Scientist: The target is a bacterial FAS1 domain-containing protein: MTLLRKTALALMMSGLVATPALAGHHEGKDKAVGTIVDVAAGNADFETLVAAVKAAGLVETLSGEGPFTVFAPTDEAFATLPAGTLESLLKPENKDQLVSILTYHVVSGKVKAADVVKMDSATTVNGQSADITVMGDTVRIDGATVTATDIYASNGVIHVIDTVIIPD

The starting nanobody, numbered sequentially along the chain, is: QVQLVESGGGLVQPGGSLRLSCAASRSSISKMIVGWYRQAPGKERESVASHLSKGVILYADSVKGRFTISRDNAKNTVYLQMNSLKPEDTAVYYCTTLNPSEGEFSWGQGTQVTVSS

Colleague: All structures and outcomes here are computed predictions, not measurements.

Scientist: What does Gly103Arg do in the binder's CDR3?

Colleague: It ranks better and becomes the reference. Glycine makes no lasting contact, whereas arginine lies against target Thr80 and hydrogen-bonds to the backbone of target Asp162. Its length and hydrogen-bond donors probably let it reach an unused patch.

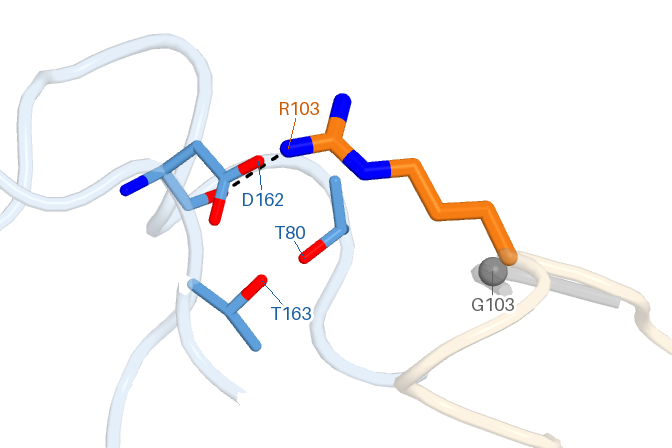
Gly103Arg near Thr80, Asp162 and Thr163, with the old side chain gray, the new one orange and target residues blue. Dashes in these pictures mark polar contacts in a single prediction; some don't hold up in repeat predictions, and the text doesn't count them.

Scientist: And Leu52Phe/Val56Asn/Leu58Ile in CDR2?

Colleague: That ranks far worse, and the variant cannot be placed reliably. In the reference, these positions cover the target's Thr85, Leu89, Ile101 and Ile166. Changing side-chain shapes and adding a polar amide may spoil a largely hydrophobic fit, but no single mutation can be blamed.

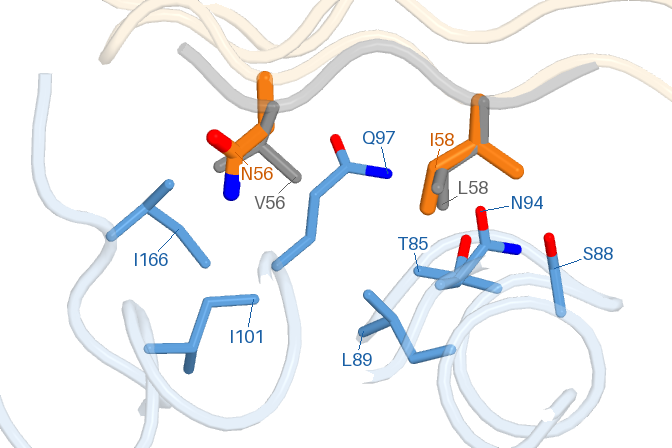
Leu58Ile and Val56Asn laid onto the earlier pose, near target Thr85, Leu89, Ile101 and Ile166.

Scientist: What about Arg103Tyr?

Colleague: Predicted binding is greatly reduced, so arginine stays. The binding mode becomes uncertain; perhaps a rigid ring cannot follow arginine's flexible path past target Thr80 to the Asp162 backbone.

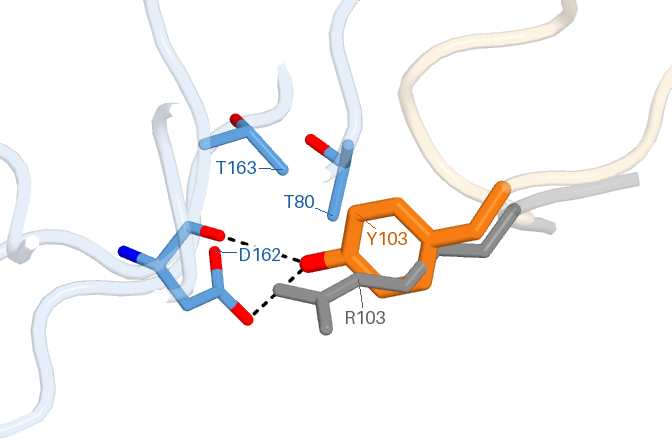
Arg103Tyr beside target Thr80, Asp162 and Thr163.

Scientist: How does Met32Leu/Gly55Ser fare?

Colleague: It is far superior by the score, and both mutations carry forward. Position 32 in CDR1 has no stable target contact either way. In CDR2, Gly55 only grazes target Gln97 and Asp168, while serine hydrogen-bonds to the backbone of target Pro167 and Asp168. That small hydroxyl is the likelier contributor, though it isn't tested alone.

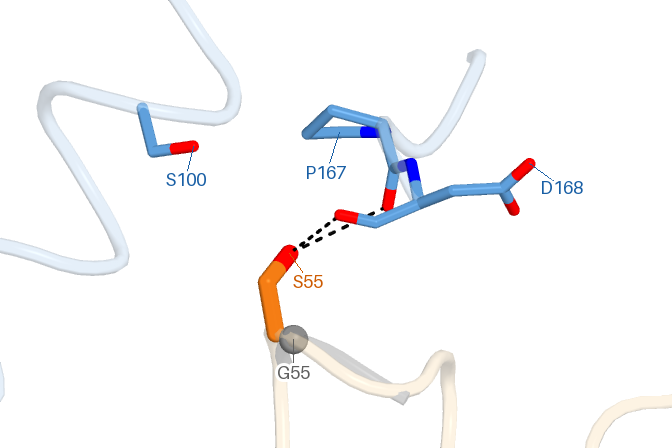
Gly55Ser with target Ser100, Pro167 and Asp168.

Scientist: What happens with Ser55Tyr/Leu98Phe/Ser101Gln?

Colleague: This step is predicted to be strongly deleterious and is dropped. In the reference, Ser55 bonds to the target's tail, Leu98 rests on target Leu81 and Pro82, and Ser101 bonds to the backbone of target Gly143. All the replacements are larger, so crowding is plausible, but there is no trustworthy pose to confirm it.

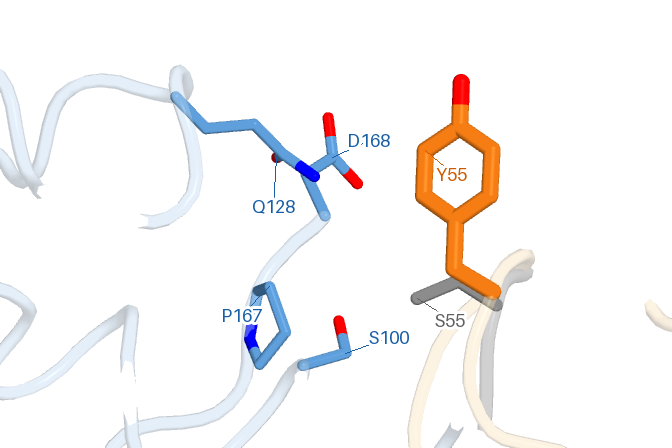
Ser55Tyr near target Gln128, Pro167 and Asp168.

Scientist: And Ser101Arg by itself?

Colleague: It ranks worse, leaving the reference unchanged. Serine's hydrogen bond to target Gly143 gives way to contact with target Arg140, bringing positive charges together. Repulsion probably contributes, and binder Leu98 also loses its contact with target Leu81.

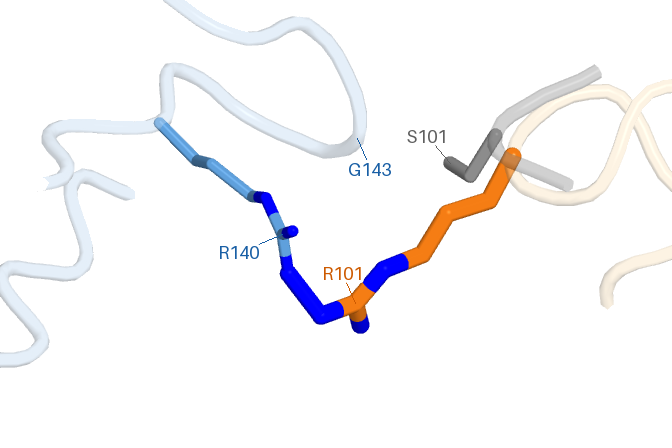
Ser101Arg beside target Arg140 and Gly143.

Scientist: What comes of Ser53Thr/Ile57Met/Pro100Ser?

Colleague: It is predicted to bind much more weakly and isn't kept. The reference has Ser53 bonding to the backbone of target Pro167, Ile57 using its own backbone to bond to target Gln97, and Pro100 touching target Thr163. The variant's placement is too uncertain to show which mutation matters.

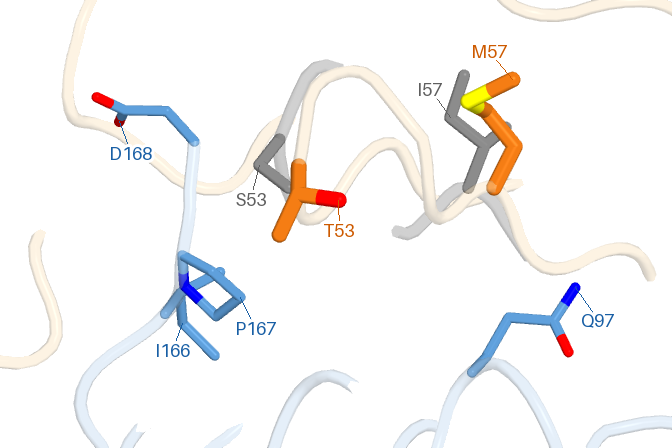
Ser53Thr and Ile57Met near target Gln97, Pro167 and Asp168.

Scientist: What does Ser53Trp do?

Colleague: It is far inferior by the score, so serine remains. No dependable pose emerges. Tryptophan removes the hydroxyl and adds a bulky ring where the binder meets the backbone of target Pro167, suggesting this site prefers something small and polar.

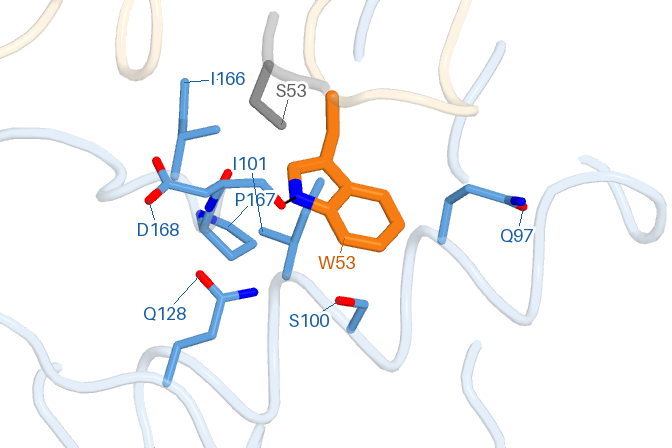
Ser53Trp amid target Gln97, Ile101, Pro167 and Asp168.

Scientist: How about Pro100Leu in CDR3?

Colleague: Predicted binding is improved, making this the reference. Proline touches only target Thr163; leucine also reaches Thr80 and Leu81, probably burying more nonpolar surface. Binder Arg103 gains a hydrogen bond to target Thr163. Meanwhile, binder Leu98 loses target Leu81, and binder Ser101 trades its bond to target Gly143 for simple contact.

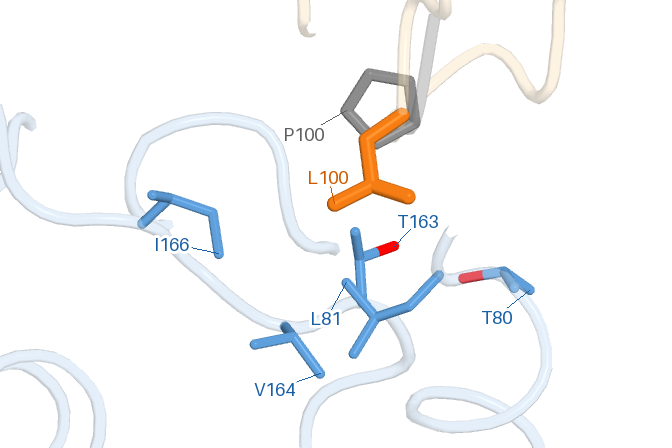
Pro100Leu near target Thr80, Leu81 and Thr163.

Scientist: And Val56Ile/Ser101Pro?

Colleague: The pair is predicted to be beneficial, and both are retained. Ile56 keeps valine's contact with target Ile101 and adds Gln97 and Pro167. Pro101 sits against target Gly143, as serine does. Fuller packing in CDR2 or a stiffer CDR3 could each explain the gain.

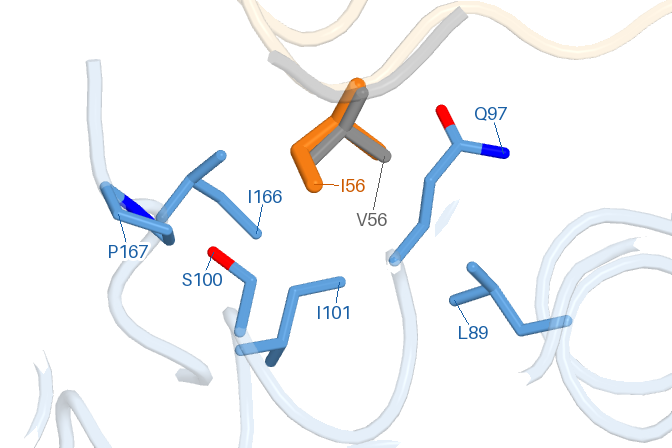
Val56Ile among target Gln97, Ile101 and Pro167.

Scientist: What about Leu52Val/Ile56Leu/Pro101Ile?

Colleague: It ranks far worse and is set aside. The shorter Val52 keeps target Ile166 but loses Thr85, Leu56 exchanges target Pro167 for Leu89, and the binder's Ile101 adds target Thr163. The hydrogen bonds from binder Ser55 to target Asp168 and binder Ile57 to target Gln97 disappear. Side-chain shape, beyond hydrophobicity alone, may be what keeps CDR2 seated.

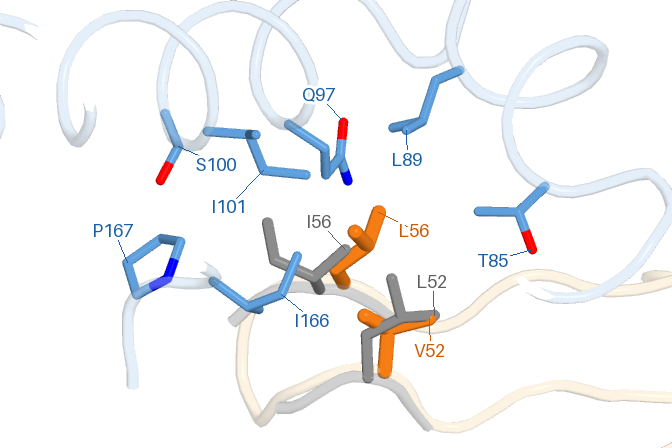
Ile56Leu and Leu52Val near target Thr85, Leu89, Ile166 and Pro167.

Scientist: How does Ser55Arg/Arg103Gly do?

Colleague: Predicted binding is sharply reduced, so the reference holds. Arg55 only brushes target Gln97, Gln128 and Asp168, losing serine's bond to the Asp168 backbone despite its complementary charge. Gly103 gives up target Thr80, Asp162 and Thr163. Weakening both loops together probably explains the size of the drop.

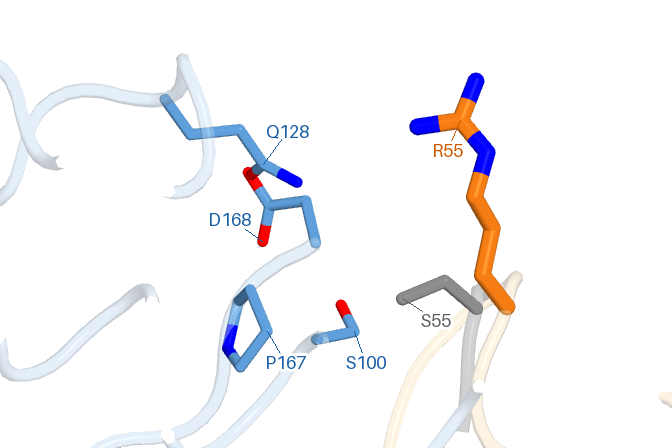
Ser55Arg near target Gln128, Pro167 and Asp168.

Scientist: And Pro101Ser/Arg103Gly/Phe105Tyr?

Colleague: That is inferior by the score and isn't adopted. Ser101 still touches target Gly143, and Tyr105 skims target Leu81, Pro82 and Ala83, where phenylalanine has no lasting contact. Losing Arg103's hydrogen bonds again is the likeliest cost, consistent with the first step.

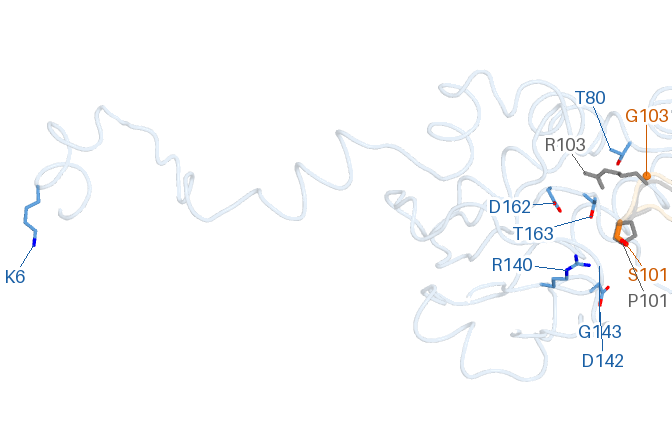
Pro101Ser and Arg103Gly near target Thr80, Gly143, Asp162 and Thr163.

Scientist: What happens with Ser55Arg/Pro101Ile/Arg103Gln?

Colleague: It is predicted to bind more weakly, so nothing carries forward. Arg55 again lacks serine's bond to target Asp168. Gln103 keeps target Thr80 but bonds to neither Asp162 nor Thr163, perhaps because it is shorter than arginine. The binder's Ile101 adds contact with target Thr163, apparently too little to compensate.

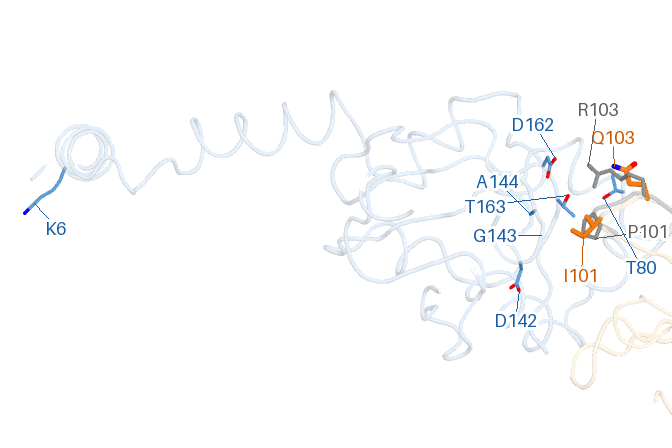
Pro101Ile and Arg103Gln near target Thr80, Gly143, Asp162 and Thr163.

Scientist: How about Lys54Arg/Leu98His/Phe105Glu?

Colleague: This ranks better and becomes the reference. The mutated residues' contacts don't explain why: position 54 still grazes target Asp168, 98 still rests on target Pro82, and 105 has no stable partner. Elsewhere, binder Tyr37 gains a bond to the backbone of target Ala83, Leu58 reaches target Asn94, and Pro101 reaches target Thr163, while Leu100 loses target Thr80. A subtle resettling may be responsible.

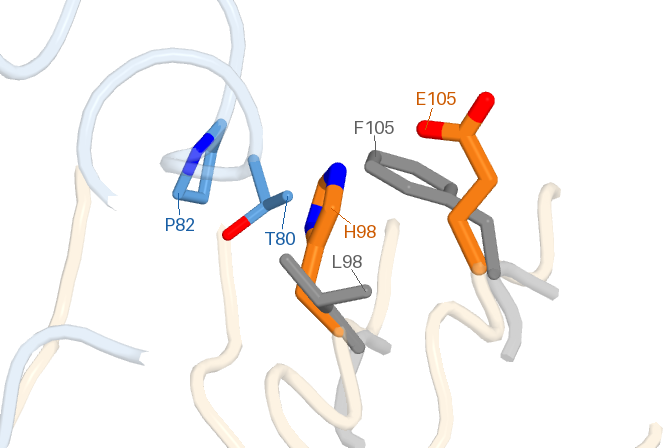
Leu98His and Phe105Glu near target Thr80 and Pro82.

Scientist: And Ser53Met/Arg54Tyr/Leu58His?

Colleague: It is predicted to be strongly deleterious and is discarded. The pose shifts. Met53 meets target Ile101 instead of bonding to Pro167, and Tyr54 makes only glancing contacts. His58 touches target Gly84, abandoning leucine's patch of Thr85, Ser88, Leu89 and Asn94. Binder Tyr37 and Ser55 also lose their hydrogen bonds, while Ile56 swaps target Pro167 for Leu89. Removing polar and hydrophobic anchors together probably unseats CDR2.

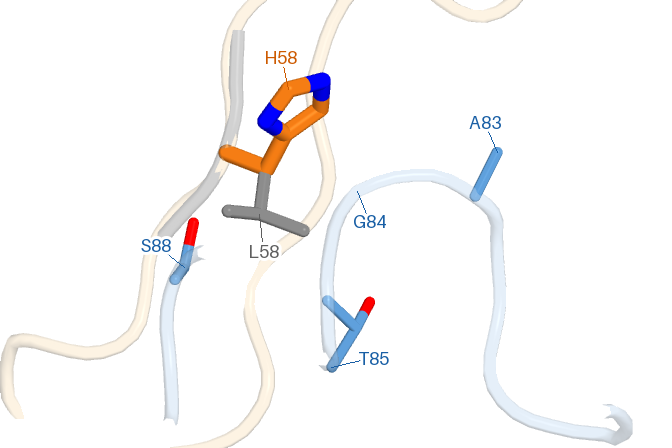
Leu58His near target Gly84, Thr85 and Ser88, with the old binder laid onto the new pose.

Scientist: Which design is best overall?

Colleague: The one carrying Met32Leu/Lys54Arg/Gly55Ser/Val56Ile/Leu98His/Pro100Leu/Ser101Pro/Gly103Arg/Phe105Glu. It ranks far better than the start, with a confidently predicted interface: QVQLVESGGGLVQPGGSLRLSCAASRSSISKLIVGWYRQAPGKERESVASHLSRSIILYADSVKGRFTISRDNAKNTVYLQMNSLKPEDTAVYYCTTHNLPEREESWGQGTQVTVSS

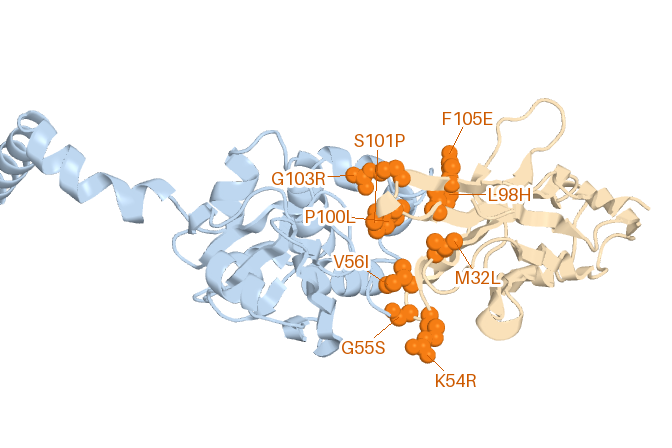
The final complex, with the target pale blue, the binder pale orange and side chains that differ from the start as orange spheres.

Scientist: So what does this target want from a binder?

Colleague: The predictions favor aliphatic packing bordered by hydrogen bonds to the target's backbone. In CDR2, that means Leu52, Ile56 and Leu58 covering the target's Thr85, Leu89, Ile101 and Ile166, with small serines at 53 and 55 bonding to target Pro167 and Asp168. The backbone of binder Ile57 holds target Gln97.

In CDR3, they favor a hydrophobic Leu100 against target Leu81 and Thr163, and a long Arg103 reaching target Asp162 and Thr163; both are supported by single mutations. Binder Pro101 fits beside target Gly143, and Ile33 and His98 rest on target Pro82. From the framework, Tyr37 bonds to target Ala83, and Asp61 forms a salt bridge with target Lys91, though it also lies near the like-charged Glu93.

They disfavor tryptophan at binder position 53, arginine at 101 near target Arg140, and tyrosine or glycine at 103. Bulky residues at 55 and reshaping of the CDR2 hydrophobic cluster also look risky, though that evidence comes only from combined mutations.